A binder for this site on the chi subunit of DNA polymerase III, from a Xanthomonadales bacterium, faces a mixed chemical surface. Aromatic rings and prolines, which offer nonpolar area to bury, lie among charged side chains and loop backbone, whose polar groups are costly to strip of water unless they find new partners. The binder considered here is a nanobody. All structures and binding effects described are predicted by computation, not measured.

The target sequence is: MTAECQVDFYLLRNAALEVRQFACRLAAMAWERGHRVAMLVESEQAAEELDRLLWDFPPGRFIPHEAGPDGAAAPVWIASAASLKEGDVVINLSPQPVAEPSRFRRLLEIVPQVEAQRRASREKFRYYRDRGFRAEMHEISE

The starting nanobody is: QVQLQESGGGLVQAGGSLRLSCAASGNKRVFKIMGWYRQAPGKEREFVAAIKRTGRTKYADSVKGRFTISRDNAKNTVYLQMNSLKPEDTAVYYCASILYGYWGQGTQVTVSS

Folding the sequences together gives this model.
């Protein structure tokens, strides 16, 4: 079991690509490969909105998920920073970097084409790099 | 201890209807999301329908408009009303506690043409 975390930034090149919908795609891919997934959100309202999106995603199938502090046993868990525990994959949907990334094997950041959020993402990239984590960039057009 | 018991399966002609029931007992924490899956011979188990304790539902595309999942929280029972049945609906149907991976024994549904 590696102690290092691979940090991946997904740069959305299409302004029509919505961050939470793309996050659901990432969660589905990780879950299908047998990974435990945490989706980190900043508020109870954000958790509720993401829970509704995951309920309907993907069309015709069902991804087992649960929001809230008691949801850690679910294959896809919608979590807060205060309740976040170690796992396989964390998808960060909060404005802050993930503390102690080594709790995870992979950490996924999503960067939309909104300038303020791109700037915040550059700050997150520096945060992880300054702490010795390898961070990679991936451009997403579709 | 968690137990899930299906009933209501059987043989029915194409175009007909069946109603499956799933009696659940045990720790109610694990019954937040209940659902139905099915497995035809030689195939992998596939999702059919899910329902939250609050009543929100989801269906596989192949059964939308024909199947209805419902639950009675007082009786801790989940139902699957299956209408307009087709031969391709033939399978063993399993009740599930989806988040925790508990499964019933299954009930056979056979749709003749």
């Amino acid at each position: 079991m590696t102690a290092e975390c691979q940090v991946d930034f997904y740069l959305l090149r299409n302004a029509a690509l919505e961050v939470r919908q793309f996050a659901c795609r990432l969660a589905a891919m990780a879950w299908e490969r047998g990974h435990r997934v945490a989706m980190l959100v900043e508020s109870e309202q954000a958790a509720e909105e993401l829970d509704r999106l995951l309920w309907d995603f993907p069309p015709g199938r069902f991804i087992p998920h649960e929001a809230g502090p008691d949801g850690a046993a679910a294959p896809v868990w919608i979590a807060s920073a205060a309740s976040l525990k170690e796992g396989d994959v964390v998808i960060n949907l909060s404005p802050q970097p993930v503390a102690e990334p080594s709790r995870f094997r992979r950490l996924l950041e999503i960067v939309p084409q909104v300038e303020a959020q791109r700037r915040a993402s550059r700050e997150k990239f520096r945060y992880y790099r300054d702490r010795g984590f390898r961070a990679e960039m991936h451009e997403i057009s579709e | 201890q968690v137990q899930l018991q299906e009933s209501g399966g059987g043989l029915v002609q194409a175009g007909g209807s069946l109603r499956l029931s799933c009696a659940a007992s045990g720790n109610k924490r694990v019954f937040k999301i209940m659902g139905w899956y099915r497995q035809a011979p030689g195939k992998e188990r596939e999702f059919v329908a899910a329902i939250k304790r609050t009543g929100r539902t989801k269906y596989a595309d192949s059964v939308k408009g024909r199947f209805t999942i419902s639950r009675d929280n007082a009786k801790n029972t989940v139902y699957l009303q299956m209408n307009s049945l087709k031969p391709e609906d033939t399978a063993v149907y399993y009740c599930a506690s989806i988040l925790y991976g508990y499964w019933g024994q299954g009930t056979q549904v056979t749709v003749s043409s």

Residues are numbered sequentially along each chain, not by an antibody scheme. Each variant is made from, and compared with, the incumbent, meaning the best design so far.

Changing leucine 99 to valine, in the nanobody's CDR3 loop, is predicted to be beneficial. Leu99 lies against target Pro64, His65 and Glu66, whereas the shorter valine rests on target Ala74, and the neighbouring binder Tyr100 gains a hydrogen bond to Glu66. The compact, β-branched side chain may help by letting the loop settle where that bond can form. This variant becomes the incumbent.

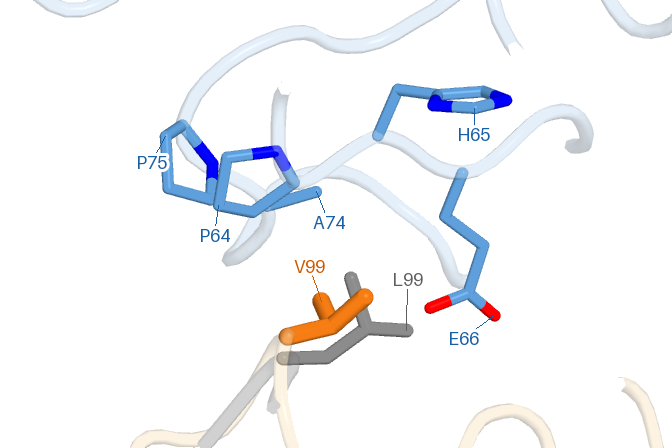
Leucine 99 to valine, with the old side chain gray, the new one orange, and target Pro64, His65, Glu66 and Ala74 blue. In every panel, a dashed line is a polar contact in that particular model; a bond that most other predictions lack is treated as absent in the text.

In CDR2, threonine 57 to valine is predicted to be neutral. Both residues hydrogen-bond to target Trp55 through their backbone, which probably explains why exchanging a side-chain hydroxyl for a methyl group matters so little. The incumbent keeps Thr57.

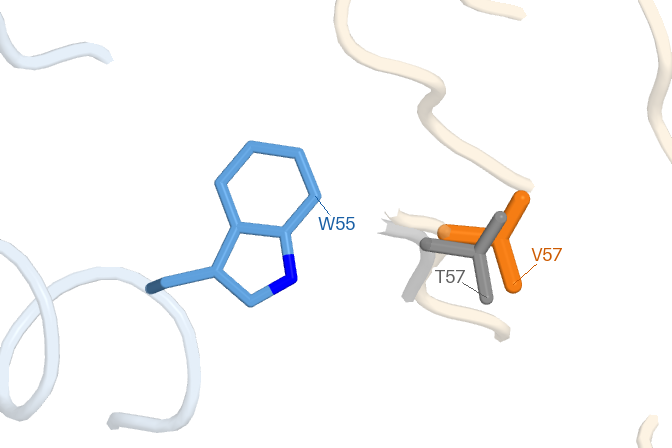
Threonine 57 to valine, beside target Trp55.

A variant combining valine 30 to tyrosine, isoleucine 33 to threonine, lysine 52 to arginine and glycine 101 to glutamate is predicted to be beneficial. In CDR1, position 30 has no stable contact before or after, and Thr33 meets target Trp55 and Phe62 as isoleucine does. In CDR2, Arg52 preserves the lysine's salt bridge to target Asp51 and its packing on Trp55, while adding a hydrogen bond to target His65. In CDR3, Glu101 grazes target Pro75, and Tyr100 gains contact with target Ala73. Arginine's broad guanidinium group suits bonding to several partners, but no single substitution can be credited. All four are carried forward.

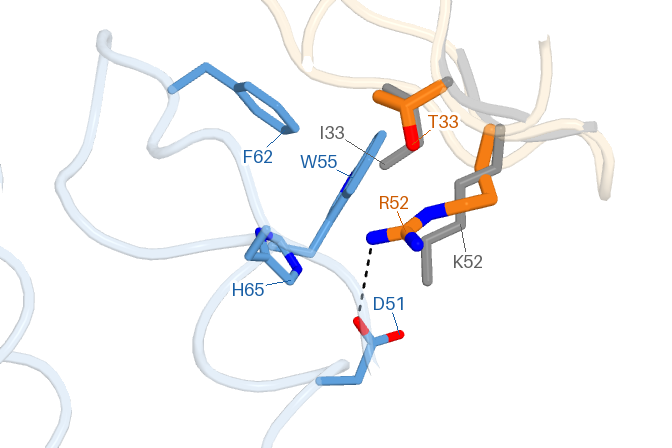
Lysine 52 to arginine and isoleucine 33 to threonine, with target Asp51, Trp55, Phe62 and His65.

The CDR2 substitution of lysine 58 to leucine is predicted to be strongly deleterious. Lys58 donates hydrogen bonds to the backbone of target Trp55, Pro58 and Arg61. Leucine packs against target Trp55, Asp56 and Phe62, but its side chain has no donor. Binder Phe47 also loses contact with target Arg61, and binder Ala50 with Phe62. Nonpolar packing seems a poor replacement for an ammonium group held among backbone carbonyls, and Lys58 stays.

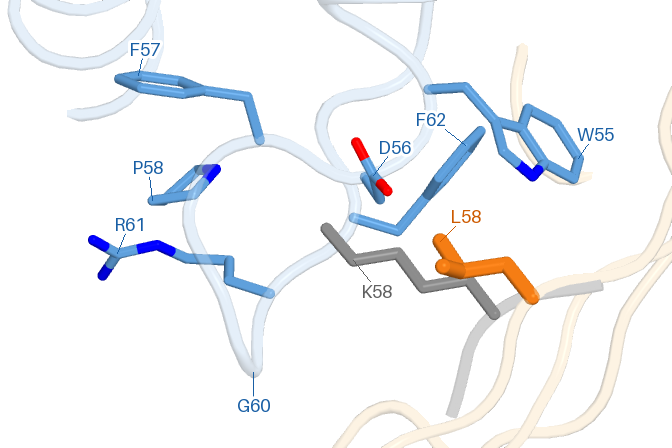
Lysine 58 to leucine, against the target segment from Trp55 to Phe62.

Converting tyrosine 100 to threonine is predicted to be deleterious. The tyrosine hydrogen-bonds to target Glu66 and leans on Ala73, while threonine makes no lasting contact; binder Thr33 also parts from target Phe62. Threonine has a hydroxyl too, but presumably holds it too close to the backbone to reach the glutamate. The incumbent is unchanged.

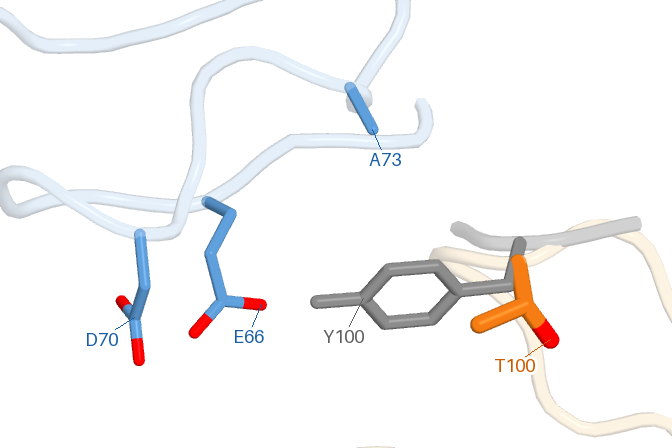
Tyrosine 100 to threonine, near target Glu66, Asp70 and Ala73.

Together, arginine 52 to phenylalanine, threonine 57 to serine, tyrosine 59 to threonine and glutamate 101 to lysine are predicted to be strongly deleterious. The variant cannot be placed reliably on the target, so its contacts are unknown. In the incumbent, Tyr59 and Glu101 only brush the target and Thr57 bonds through its backbone. Removal of the charge that pairs with target Asp51 is therefore a plausible cause, though not one this variant isolates. None of these substitutions is kept.

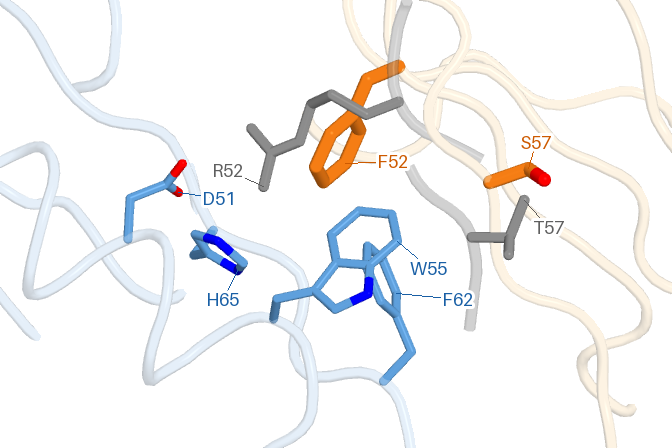
Arginine 52 to phenylalanine and threonine 57 to serine, with target Asp51, Trp55, Phe62 and His65.

Another combination, arginine 52 to phenylalanine, tyrosine 59 to serine, isoleucine 98 to tryptophan and tyrosine 100 to asparagine, is predicted to be strongly deleterious. Again no dependable binding geometry emerges. The variant replaces the side chains that bond to target Asp51 and Glu66, and puts a bulky indole where Ile98 fits against target Phe62 and Pro64. Any of these could contribute, and the incumbent stands.

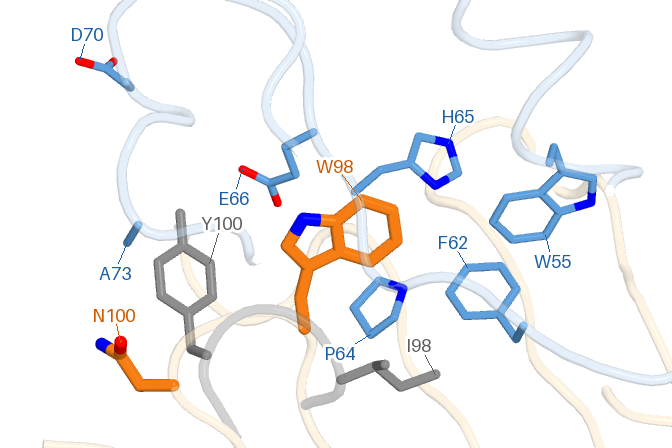
Isoleucine 98 to tryptophan and tyrosine 100 to asparagine, laid onto the incumbent's pose near target Phe62, Pro64, Glu66 and Ala73.

Changing arginine 56 to tryptophan, in CDR2, is predicted to be beneficial. The arginine touches target Trp55 and forms a salt bridge with target Asp56. Tryptophan gives up that bridge but spreads across Asp51, Arg52 and Trp55 of the target helix, and the binder's own Arg52 gains a hydrogen bond to the backbone of target His65. A salt bridge that competes with water often yields little net energy, so covering the helix with a broad ring may be the better exchange. This variant becomes the incumbent.

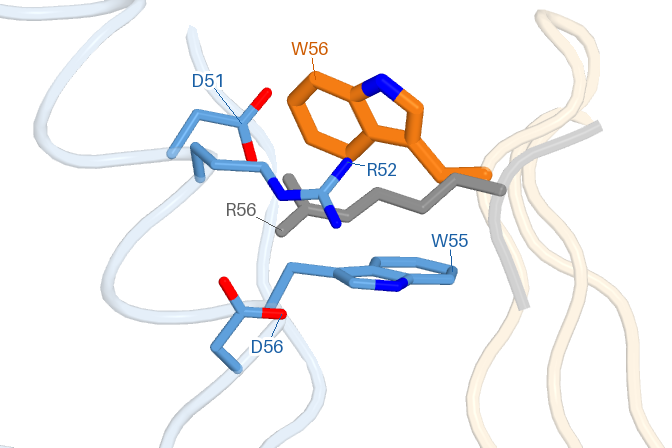
Arginine 56 to tryptophan, beside target Asp51, Arg52, Trp55 and Asp56.

Also in CDR2, alanine 50 to glycine is predicted to be deleterious. The alanine sits against target Trp55 and Phe62, whereas glycine scarcely reaches Trp55. In CDR3, Ile98 loses target Pro64 and Val99 loses target His65. Deleting the methyl group probably leaves a gap beside the aromatic rings and may loosen the surrounding fit. Ala50 is retained.

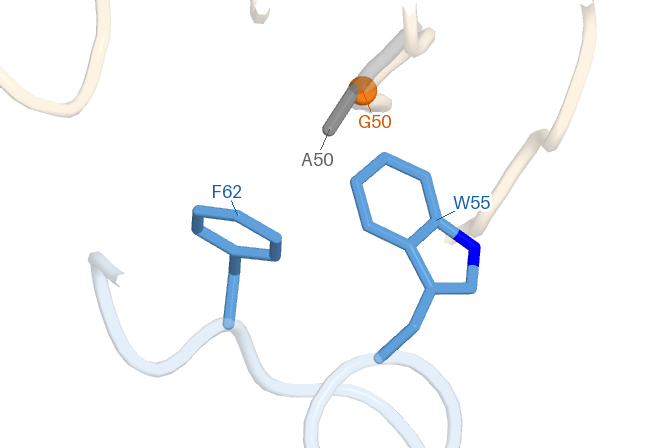
Alanine 50 to glycine, with target Trp55 and Phe62.

The substitution of valine 99 to proline is predicted to be deleterious. In the current incumbent, Val99 contacts target Pro64, His65, Glu66 and Ala74, and proline keeps all but His65. Binder Lys32 gains a salt bridge to Glu66, but Tyr100 loses both its hydrogen bond and its packing there, and binder Arg52 loses its bond to the His65 backbone. Proline's constrained backbone may reshape CDR3 at the expense of these nearby interactions. Valine remains.

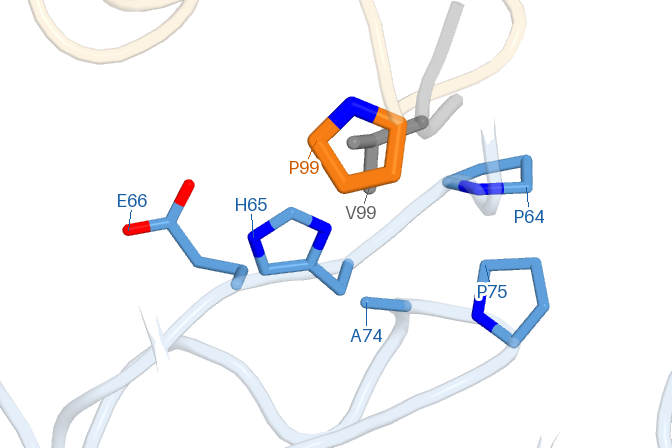
Valine 99 to proline, among target Pro64, His65, Glu66 and Ala74.

Converting lysine 58 to aspartate is predicted to be strongly deleterious. No trustworthy complex is obtained, but a short, negative side chain cannot donate the lysine's hydrogen bonds to the carbonyls of target Trp55, Pro58 and Arg61, and would tend to repel them. Taken with the leucine variant, this suggests a need for a long, positively charged donor. The incumbent keeps its lysine.

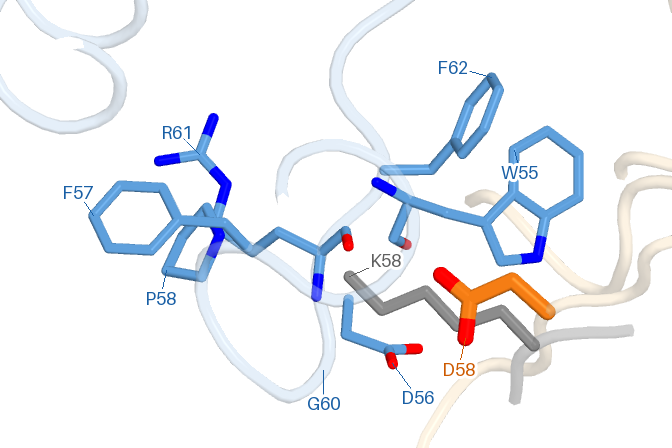
Lysine 58 to aspartate, with target Trp55, Pro58, Arg61 and their neighbours.

In CDR3, tyrosine 100 to isoleucine is predicted to be deleterious. Isoleucine loses the interactions with target Glu66 and only skims Ala73. Binder Glu101 settles against target Pro75, but Val99 lifts away from target Pro64 and His65. Since neither threonine nor isoleucine matches tyrosine, the position appears to benefit from a ring that both packs and carries a hydroxyl out to Glu66. Tyr100 stays.

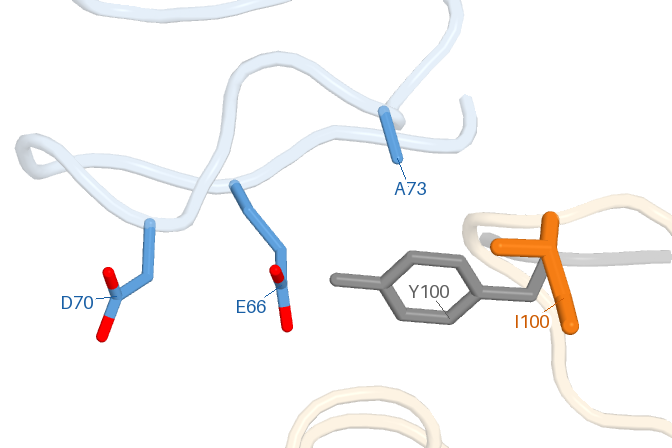
Tyrosine 100 to isoleucine, near target Glu66, Asp70 and Ala73.

A variant carrying isoleucine 51 to proline, arginine 52 to aspartate, tryptophan 56 to glycine and valine 99 to tyrosine is predicted to be strongly deleterious. Its position on the target is unresolved, and several causes are possible. Asp52 would bring like charge toward target Asp51, Gly56 has no ring to cover the helix, Pro51 could distort CDR2, and Tyr99 might crowd the space that valine fills. The variant is set aside.

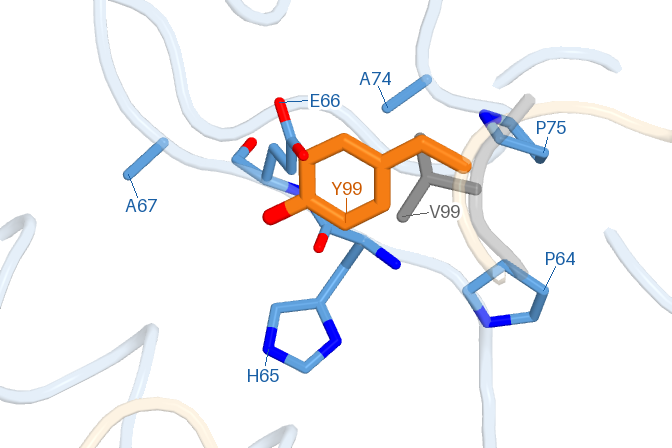
Valine 99 to tyrosine, laid onto the incumbent's pose beside target Pro64, His65, Glu66 and Ala74.

On its own, arginine 52 to phenylalanine is predicted to be strongly deleterious. Phenylalanine still lies against target Trp55, but the salt bridge to Asp51 and the hydrogen bond to the His65 backbone disappear, as does the bond from binder Lys58 to the Trp55 backbone. The arginine's value thus seems to lie largely in its charge and hydrogen bonding. This substitution could also suffice to explain the two earlier combinations containing it, although those derive from a different incumbent. The arginine is retained.

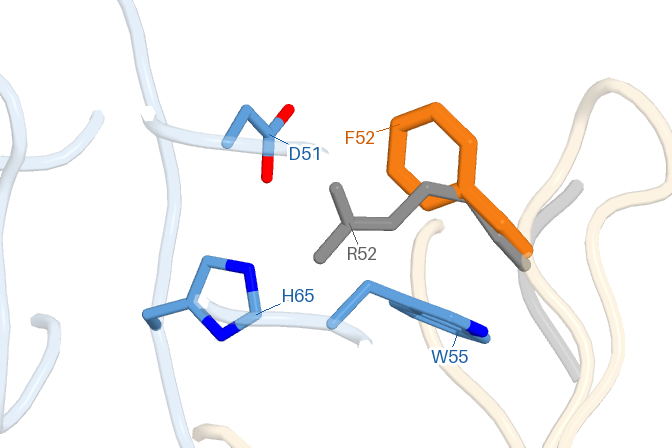
Arginine 52 to phenylalanine, with target Asp51, Trp55 and His65.

Combining threonine 33 to glycine, tyrosine 59 to glutamate, isoleucine 98 to arginine and valine 99 to alanine is predicted to be strongly deleterious. The modelled complex is too uncertain to supply new contacts. Gly33 and Ala99 would plausibly thin the packing on target Trp55, Phe62 and Pro64, while Arg98 would bring charge onto a nonpolar patch. Tyr59 has only marginal contact with target Gly60 to lose. The individual effects cannot be separated, and the incumbent stands.

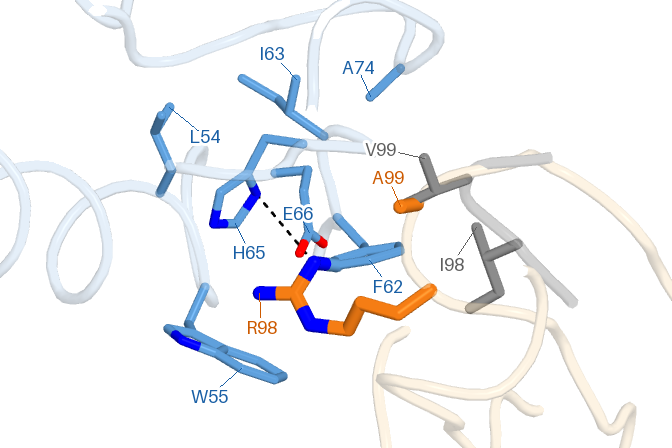
Valine 99 to alanine and isoleucine 98 to arginine, near target Trp55, Phe62, His65, Glu66 and Ala74.

The best design overall is the incumbent established by arginine 56 to tryptophan. It also carries valine 30 to tyrosine, isoleucine 33 to threonine, lysine 52 to arginine, leucine 99 to valine and glycine 101 to glutamate. It is predicted to be a large improvement on the starting nanobody, and its interface is modelled with confidence.

Its sequence is: QVQLQESGGGLVQAGGSLRLSCAASGNKRYFKTMGWYRQAPGKEREFVAAIRRTGWTKYADSVKGRFTISRDNAKNTVYLQMNSLKPEDTAVYYCASIVYEYWGQGTQVTVSS

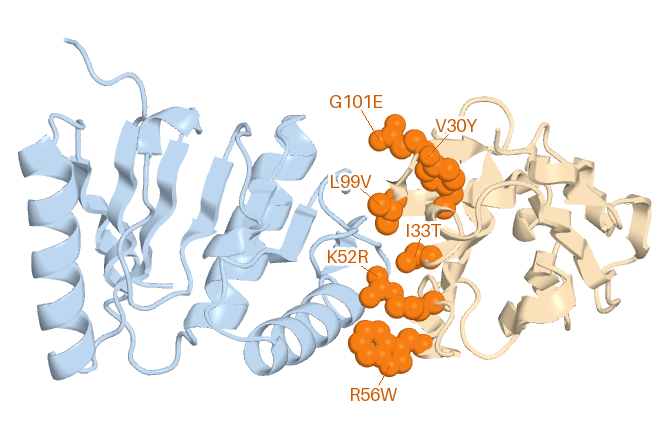
The whole final complex, with the target pale blue, the binder pale orange and the side chains that differ from the start as orange spheres.

The predictions favor a binder that covers target Trp55 and Phe62 closely and satisfies the polar groups around them. Two long, positive side chains appear central: arginine at binder position 52, linking target Asp51 to the His65 backbone, and lysine at 58, bonding to the backbone of target Trp55, Pro58 and Arg61. Binder Thr33, Phe47, Ala50 and Ile98 supply packing on the aromatic patch, and tryptophan is preferred to arginine at 56, over the target helix. In CDR3, the favored pairing is a compact valine at 99 with a tyrosine at 100 that reaches target Glu66. Position 57, which bonds through its backbone, tolerates valine.

The predictions disfavor replacing either positive anchor with a nonpolar side chain, placing an acid at 58, removing the methyl group at 50, introducing proline at 99 and shortening the side chain at 100. On this surface, added nonpolar bulk appears useful where it leaves the anchoring hydrogen bonds intact, and costly where it displaces them.